Biochemist: The target is piccolo, a vertebrate scaffolding protein of the presynaptic terminal, and this sequence may be just one domain of it. Our binder is a helical miniprotein of 84 residues.

Target: MGEIKIALKKEIKTEGDQLVLEILQCRNITYKFKSPDHLPDLYVKLYVVNIATQKRIIKKKTRVCRHDREPSFNETFRFCMNPAGHSLQLFLVSNAGKFVKKTLIGEAYVWLDKVDLRKRVVSWHKLLASTAQIHS

Starting binder: NMMIMMQLMMLYRMFRFYQQEEDNAEDFLEDIEEEEEEDPNASGKKKKKWKKMKKKLKKMIAYYQMMIRILQMMMQYLYQLLNQ

In silico complex, binder last:
Amino acid sequence: MGEIKIALKKEIKTEGDQLVLEILQCRNITYKFKSPDHLPDLYVKLYVVNIATQKRIIKKKTRVCRHDREPSFNETFRFCMNPAGHSLQLFLVSNAGKFVKKTLIGEAYVWLDKVDLRKRVVSWHKLLASTAQIHS
Amino acid sequence: NMMIMMQLMMLYRMFRFYQQEEDNAEDFLEDIEEEEEEDPNASGKKKKKWKKMKKKLKKMIAYYQMMIRILQMMMQYLYQLLNQ
């Protein structure tokens, strides 16, 4: 359903480890909106999840990028946490307005134990179709 | 072992369903809260409507959170059985 570009690193500070997440941009969004000329308002909703418990310990979202099929967010999030044993859930969401059910465009998952966080790692991640789970 | 794996898959689908419903309810609650911040001098009638809607949404969220916790416990139990 498209791709999302993020950057990840761990910073070691005197008050503890800090996970730094940058939500950069999306590309190649293939979601079929109501019309081919529709320019969606998009944002990224993110959760940090403890893998062992499957508990969502952090929830954040980006600003809305208005009327743009290829949004650039360029937002930085900093979390006082140890990334070991955690995953990142990313949702690309279309916001059609207040009090309108948000449309989930796609999902991405990042296993933080599989990323070398000693330096800033920039990577593209595939946005999987959430429509495969609509019929559950 | 295969029956346990099938049960885990069904529980996981239910778990994801309730997570999505909680997310939807929280998004709606956030929309109300944003509206309150943008119009702090709203009429008493409008404020009462917002209060009623928020109360309903908080009850829905509490229910979804309870179901999520129950399903997490059930999946953990079944996973332990699978690893015997």
């Amino acid at each position: 359903m498209g791709e999302i570009k993020i950057a990840l690193k761990k910073e070691i500070k005197t008050e503890g480890d800090q996970l730094v997440l940058e939500i950069l941009q999306c590309r190649n969004i293939t979601y079929k909106f109501k019309s081919p000329d529709h320019l969606p308002d998009l944002y990224v909703k993110l959760y940090v999840v403890n893998i062992a418990t499957q508990k969502r310990i952090i929830k954040k979202k980006t600003r809305v990028c208005r009327h743009d099929r290829e949004p650039s967010f360029n937002e930085t999030f900093r979390f006082c946490m140890n990334p070991a044993g955690h995953s990142l859930q990313l949702f690309l969401v279309s916001n059609a307005g207040k009090f309108v059910k948000k449309t989930l465009i796609g999902e991405a998952y990042v296993w933080l134990d599989k990323v070398d966080l000693r330096k800033r790692v920039v990577s593209w991640h595939k946005l999987l179709a959430s429509t495969a789970q609509i019929h559950s | 072992n295969m029956m346990i794996m099938m049960q885990l898959m069904m529980l996981y689908r239910m778990f994801r369903f309730y997570q999505q419903e909680e997310d939807n309810a929280e998004d709606f609650l956030e929309d109300i809260e944003e509206e309150e911040e943008e119009d702090p001098n709203a009429s008493g009638k409008k404020k009462k409507k917002w209060k009623k809607m928020k109360k309903k949404l908080k009850k829905m969220i509490a229910y979804y959170q309870m179901m999520i916790r129950i399903l997490q416990m059930m999946m953990q139990y079944l996973y332990q059985l699978l690893n015997q």

What is the site like?

Structural biologist: It spans strands and loops rich in basic residues, including the target's K45, R56, K59, K61, K98 and K102, with aromatic Y47 and F99 among them. All structures and binding effects here are computed, and none has been tested experimentally.

Biochemist: The starting binder is our baseline. What happens with F28E, D31L and P40G?

Structural biologist: In the first helix, F28 rests against target F99, while D31 touches K98 and F99, hydrogen-bonds to the F99 backbone and forms a salt bridge with K102. P40, in a loop, has no lasting contact. The design ranks far lower. No reliable pose emerges, so I can only suspect that losing both an aromatic contact and a polar anchor is costly.

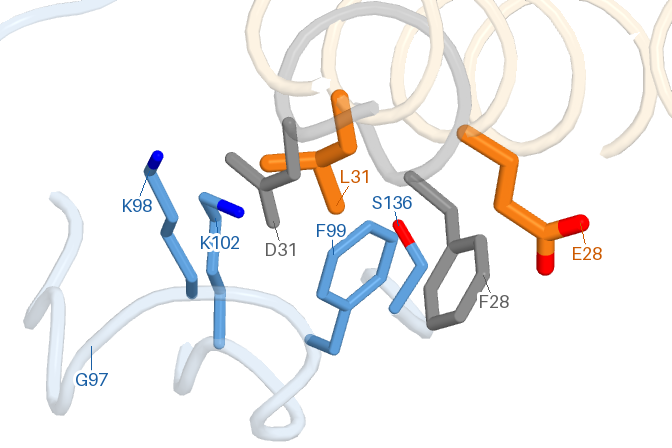
D31L and F28E near target K98, F99 and K102, with old side chains gray, new ones orange and target residues blue. Here and below, any dashes link polar atoms that lie close in one sampled model; the discussion ignores those that don't recur across predictions.

Biochemist: What about E26K with D27E?

Structural biologist: These first-helix acids pair with target K59 and K45, respectively. Computed binding goes down. E27 reaches K45, K59 and K61, but K26 only grazes K59. Repulsion between the lysines may outweigh the added salt bridges.

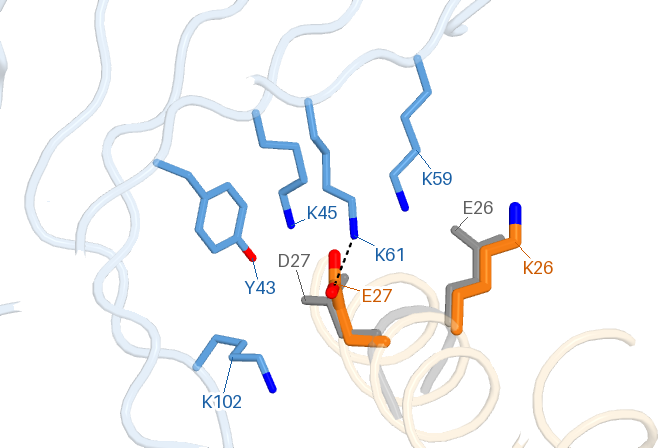
D27E and E26K beside target K45, K59 and K61.

Biochemist: And D31S alone?

Structural biologist: It replaces the aspartate that holds target K102 and the F99 backbone, and predicted binding is reduced. Serine still touches F99 but loses the salt bridge and hydrogen bond, probably because it is short and uncharged.

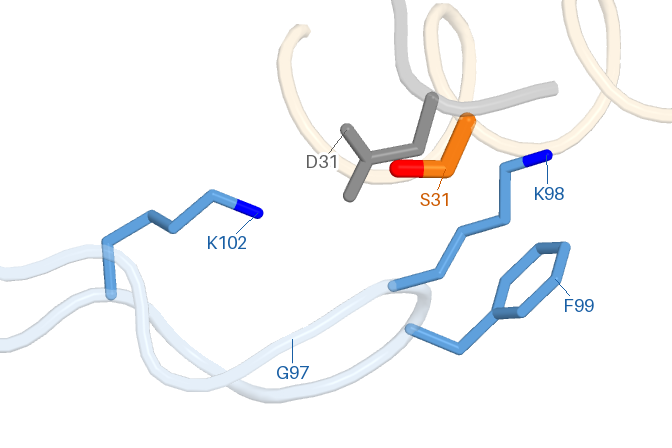
D31S with target K98, F99 and K102.

Biochemist: How does Q20L fare?

Structural biologist: Q20, in the first helix, only brushes target E107 and Q133. The ranking is about the same. Leucine skims L104, S130 and A132, apparently burying too little surface to matter. The baseline stays.

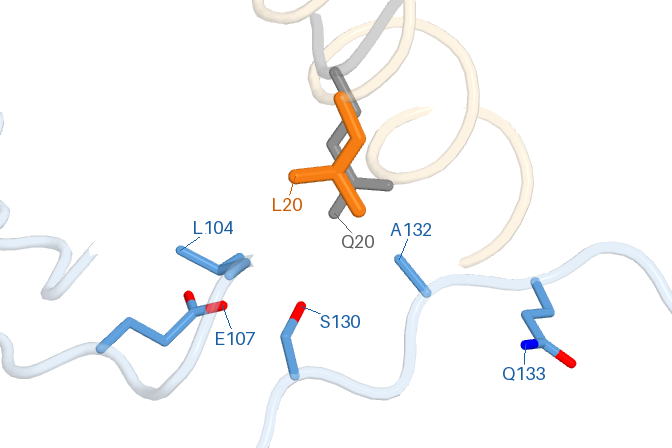
Q20L near target L104, E107, S130, A132 and Q133.

Biochemist: Suppose we combine D23Q, D31E and Q72L.

Structural biologist: D23, in the first helix, hydrogen-bonds to target Y47 and pairs with R56. D31 grips the F99 loop, and Q72, in the second helix, grazes T53, Q54 and K55. This is a predicted loss. E31 keeps the aspartate's contacts and L72 remains peripheral, whereas Q23 merely leans on Y47. The missing charge at 23 is a plausible cause, though not an isolated one.

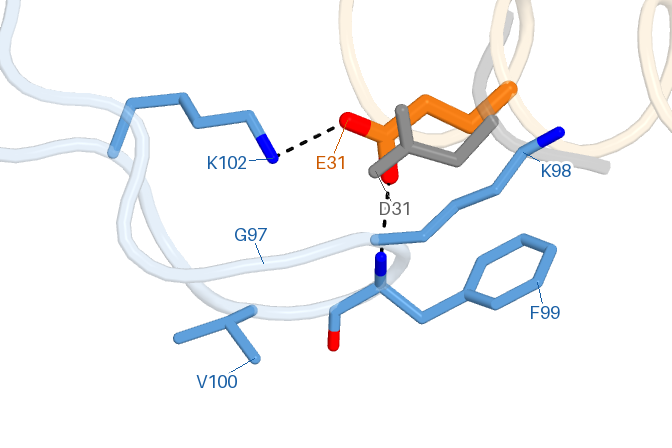
D31E with target K98, F99 and K102.

Biochemist: What of Q19H, Q20E and D31N?

Structural biologist: Q19 lies against target R56, Q20 is near E107, and D31 pairs with K102. The design ranks lower. H19 adds a hydrogen bond to R56 and E20 makes little contact, but N31 loses its links to K102 and the F99 backbone. Asparagine is about aspartate's size, which hints that charge matters here.

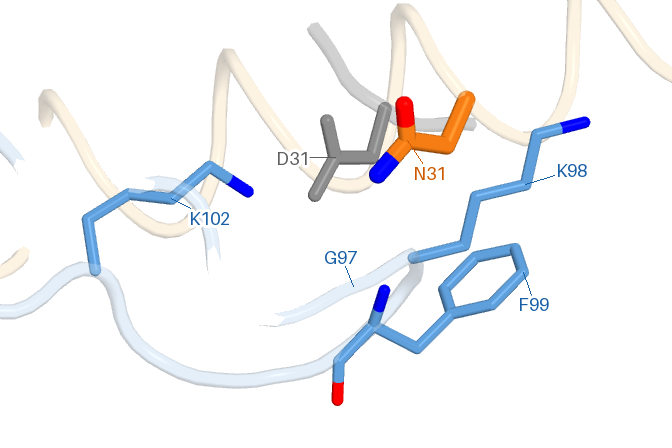
D31N beside target K98, F99 and K102.

Biochemist: And E26I with F28V?

Structural biologist: E26 pairs with target K59, and F28 meets F99. Computed binding goes down. Isoleucine cannot form the salt bridge, and valine still touches F99 but offers less surface than a ring. Either could be responsible.

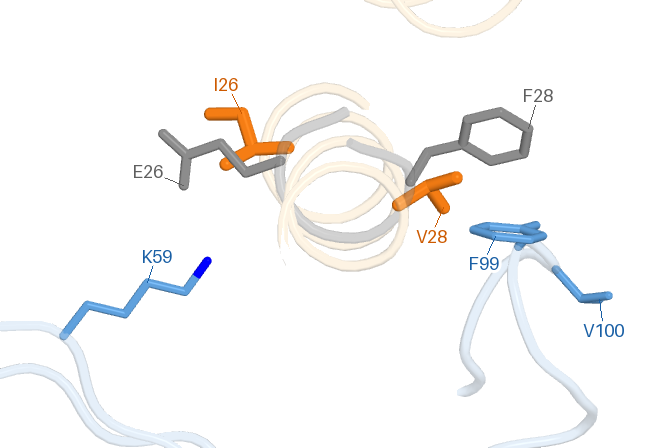
F28V and E26I with target K59 and F99.

Biochemist: What does F15L do?

Structural biologist: F15, in the first helix, has only glancing contact with target Q54. Predicted binding is improved, and this becomes the baseline. Leucine's contact is just as faint, so it doesn't explain the gain. Elsewhere, binder Q19 hydrogen-bonds to R56 and D23 adds salt bridges to K45 and K59, while E30 loses K59. Perhaps the smaller side chain lets the helix settle differently.

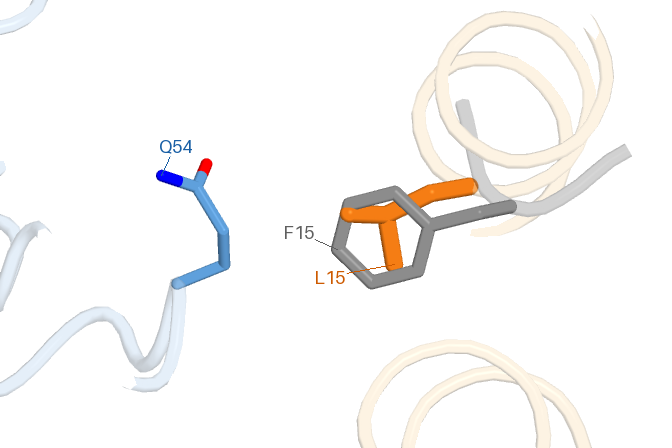
F15L next to target Q54.

Biochemist: With L15 in place, what about N24Y, Q72W and Q76S?

Structural biologist: In this baseline, N24 touches target K101, while on the second helix Q72 hydrogen-bonds to the Q54 backbone and Q76 meets T53. The design ranks lower. Y24 keeps K101, but W72 loses the hydrogen bond and S76 has no stable contact. The binder also shifts, possibly because its second helix is less well held.

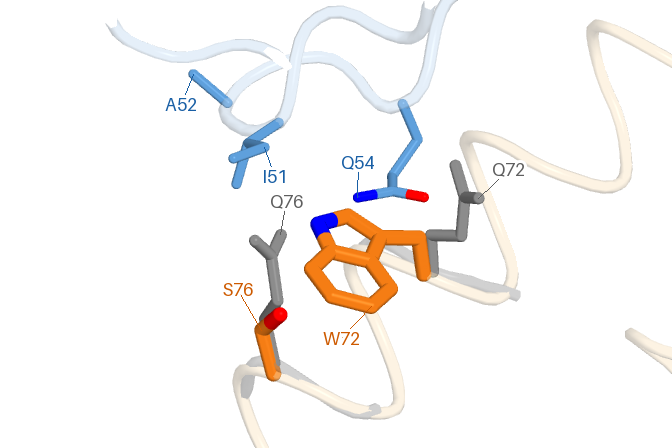
Q72W and Q76S near target I51, A52 and Q54, with the old binder overlaid on the new pose.

Biochemist: How about Q20W and D23M?

Structural biologist: Q20 now touches target A132, and D23 engages K45, R56, K59 and Y47. The predicted loss is large. W20 lies along K102, T103 and L104, and M23 meets F91, but the aspartate's polar network is gone. Hydrophobic contact seems a poor substitute among these charges, though tryptophan's bulk may contribute.

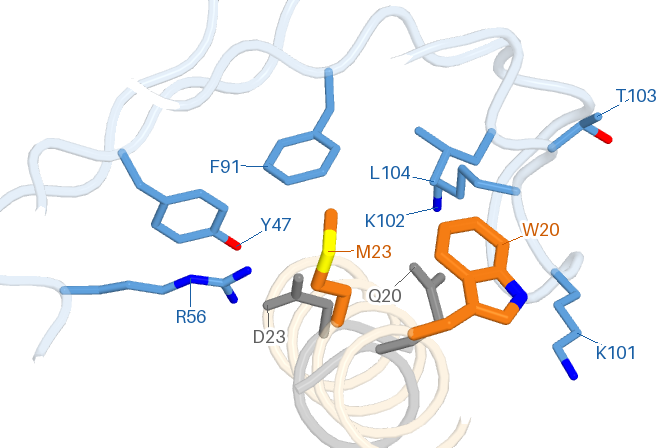
D23M and Q20W with target Y47, R56, F91, K102 and L104.

Biochemist: Then Q20H, D23E and E35D?

Structural biologist: Q20 sits by target A132, D23 among the basic residues, and E35, further along the helix, pairs with K98 and touches F99. Predicted binding is reduced. H20 adds L104, D35 keeps both partners, and E23 keeps all but K59. Binder Q76 also loses T53. Glutamate may be too long at 23, but these contacts don't settle it.

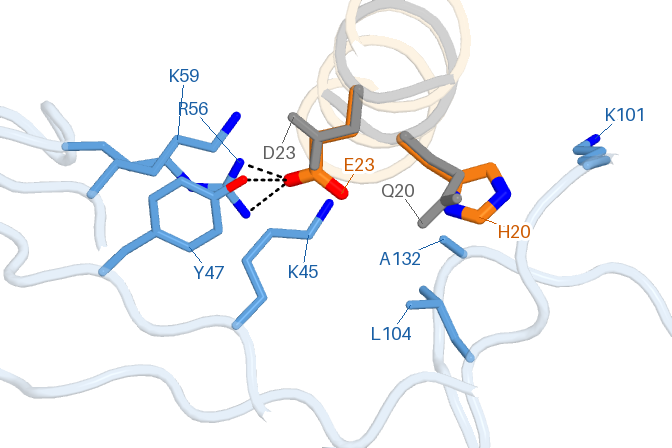
D23E and Q20H near target K45, Y47, R56, K59, L104 and A132.

Biochemist: What does Q76M bring?

Structural biologist: Q76 rests against target T53. Predicted binding is essentially unchanged. Methionine makes the same contact, suggesting that the amide is dispensable. The baseline keeps glutamine.

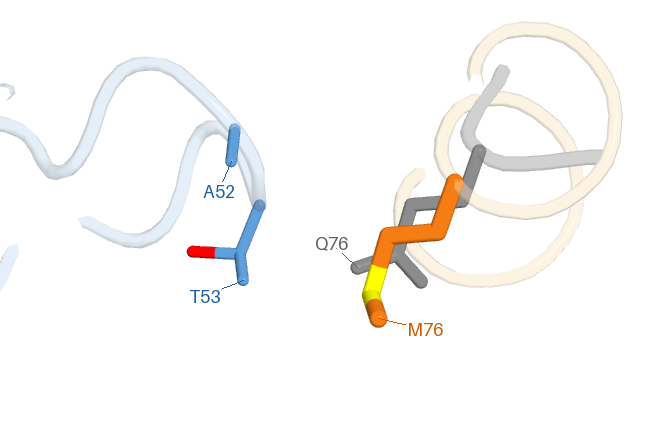
Q76M beside target A52 and T53.

Biochemist: And D23W with D27R?

Structural biologist: D23 holds target K45, Y47, R56 and K59, while D27 now pairs with K61 and touches K102. Computed binding goes down sharply. The binder cannot be placed with any certainty. Trading two acids for a bulky ring and a positive charge probably conflicts with this basic surface.

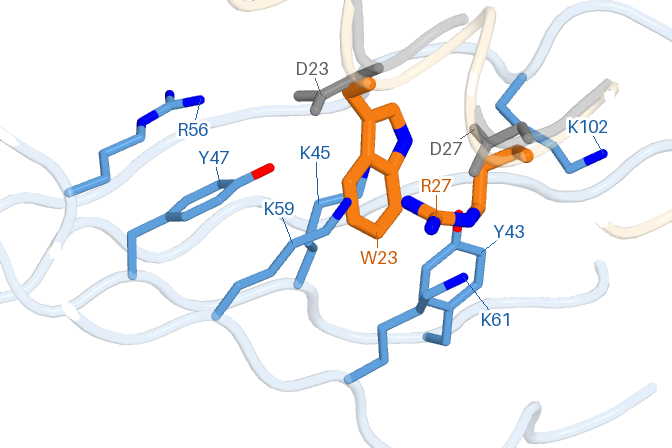
D23W and D27R overlaid on the earlier pose, near target K45, Y47, R56, K59 and K61.

Biochemist: What happens with Y12F?

Structural biologist: Y12, in the first helix, hydrogen-bonds to target Y109. The design ranks about level, so the baseline stands. Phenylalanine still touches Y109, and the hydroxyl appears expendable. Binder D23 also loses K45 and K59 without evident cost, which cautions against crediting those bridges for the F15L gain.

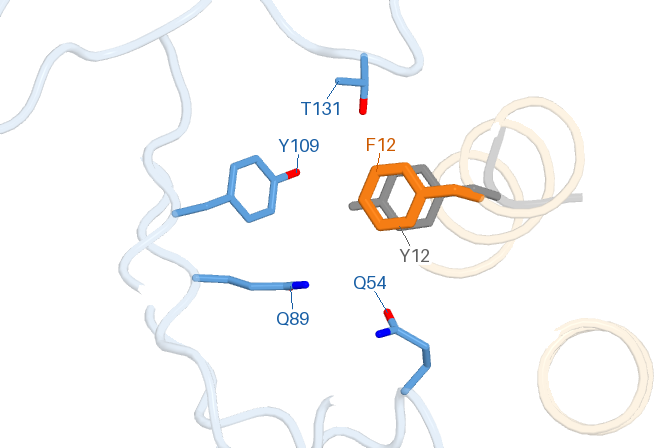
Y12F with target Q54 and Y109.

Biochemist: What about E35D together with Y79K?

Structural biologist: E35 contacts target K98 and F99, while Y79, in the second helix, has no consistent partner. The result is a predicted gain, and both changes are carried forward. D35 keeps the same contacts, and K79 hydrogen-bonds to the backbone of I51 and A52. A lysine amine suits exposed carbonyls, making that a likely benefit, although neither change appears alone.

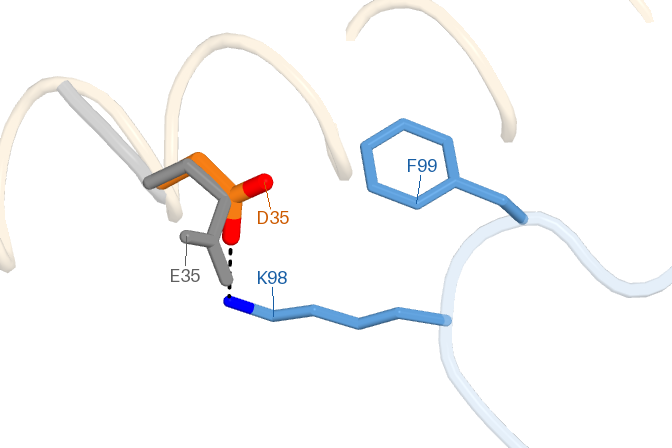
E35D beside target K98 and F99.

Biochemist: From there, how do L15Q and D31W fare?

Structural biologist: L15 now sits against target Q54, and D31 still holds K102 and the F99 loop. The design ranks far lower. There is no trustworthy pose to inspect. Tryptophan lacks the charge and may crowd the loop, but L15Q could share the blame.

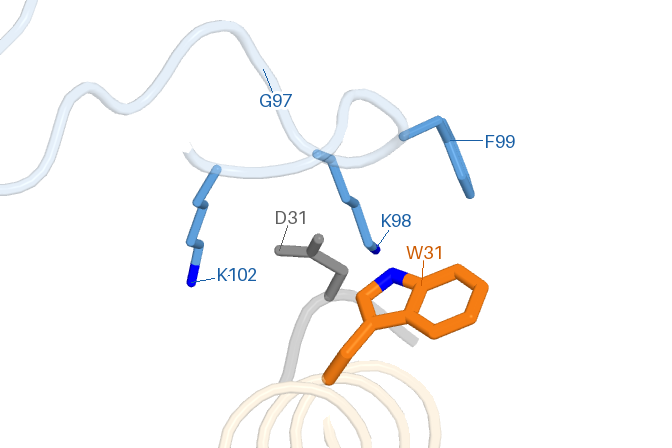
D31W with target K98, F99 and K102.

Biochemist: And E26D?

Structural biologist: E26 forms a salt bridge with target K59. Computed binding holds about steady. Aspartate keeps the bridge, so charge seems to matter more than length here. The baseline retains glutamate.

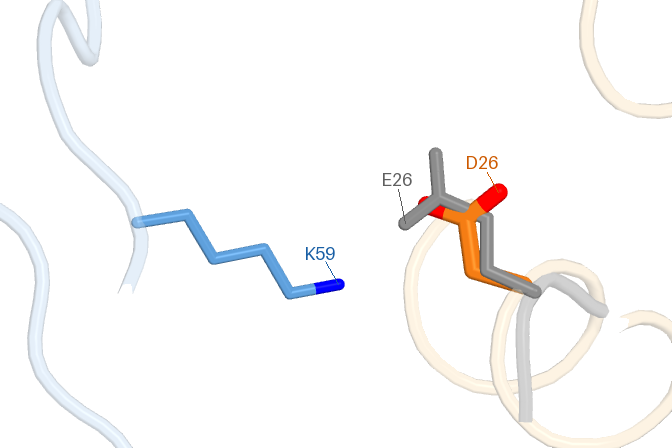
E26D next to target K59.

Biochemist: What about R16Y, Q19N and K58R?

Structural biologist: R16, in the first helix, pairs with target E107, hydrogen-bonds to Y109 and touches F91, but lies close to the like-charged R56. Q19 meets R56, and binder K58, in the second helix, has no regular contact. Computed binding goes up, and all three changes are kept. Y16 lies against E107 and hydrogen-bonds to it and S130, N19 still meets R56, and R58 remains uninvolved. Relieving repulsion while retaining polar contacts may explain the gain, though R16Y isn't isolated.

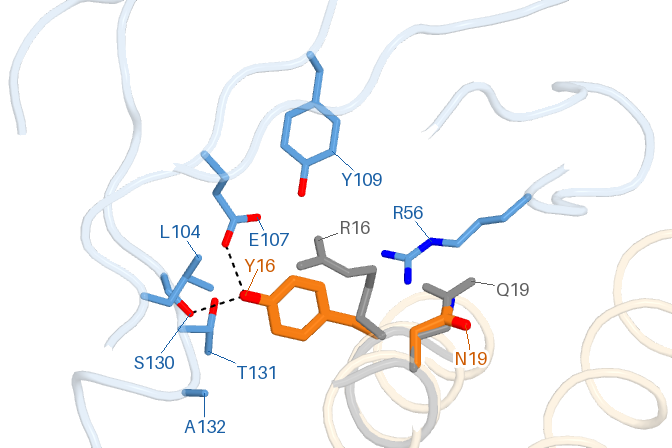
R16Y and Q19N near target R56, E107, Y109 and S130.

Biochemist: Which design is best overall?

Structural biologist: That one, which carries F15L, R16Y, Q19N, E35D, K58R and Y79K. It ranks far higher than the start, and its interface is predicted with confidence.

Final binder: NMMIMMQLMMLYRMLYFYNQEEDNAEDFLEDIEEDEEEDPNASGKKKKKWKKMKKKLRKMIAYYQMMIRILQMMMQYLKQLLNQ

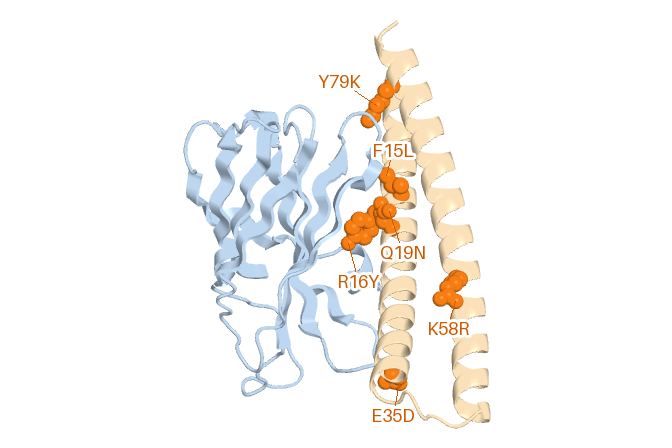
The final complex, with the target pale blue, the binder pale orange and side chains that differ from the start as orange spheres.

Biochemist: So what does this target want from a binder?

Structural biologist: The predictions favor an acidic helical face against its basic surface. Keep binder D31 for target K102 and the F99 backbone, and D23 for Y47, R56 and K59. Every design replacing either ranks lower, though only D31S stands alone. Acids at binder 26, 27, 30, 34, 35 and 38 meet the target's lysines, with either length tolerated at 26, while F28 and I32 give F99 a hydrophobic partner.

Around that core, the models favor leucine over phenylalanine at binder 15. With less certain individual credit, they favor tyrosine at 16 for target E107 and S130, and lysine at 79 for the I51 and A52 backbone. Binder Q72 and Q76 support the second helix, with methionine also tolerated at 76. Avoid putting positive charges, neutral side chains or bulky hydrophobic groups in place of the central acids.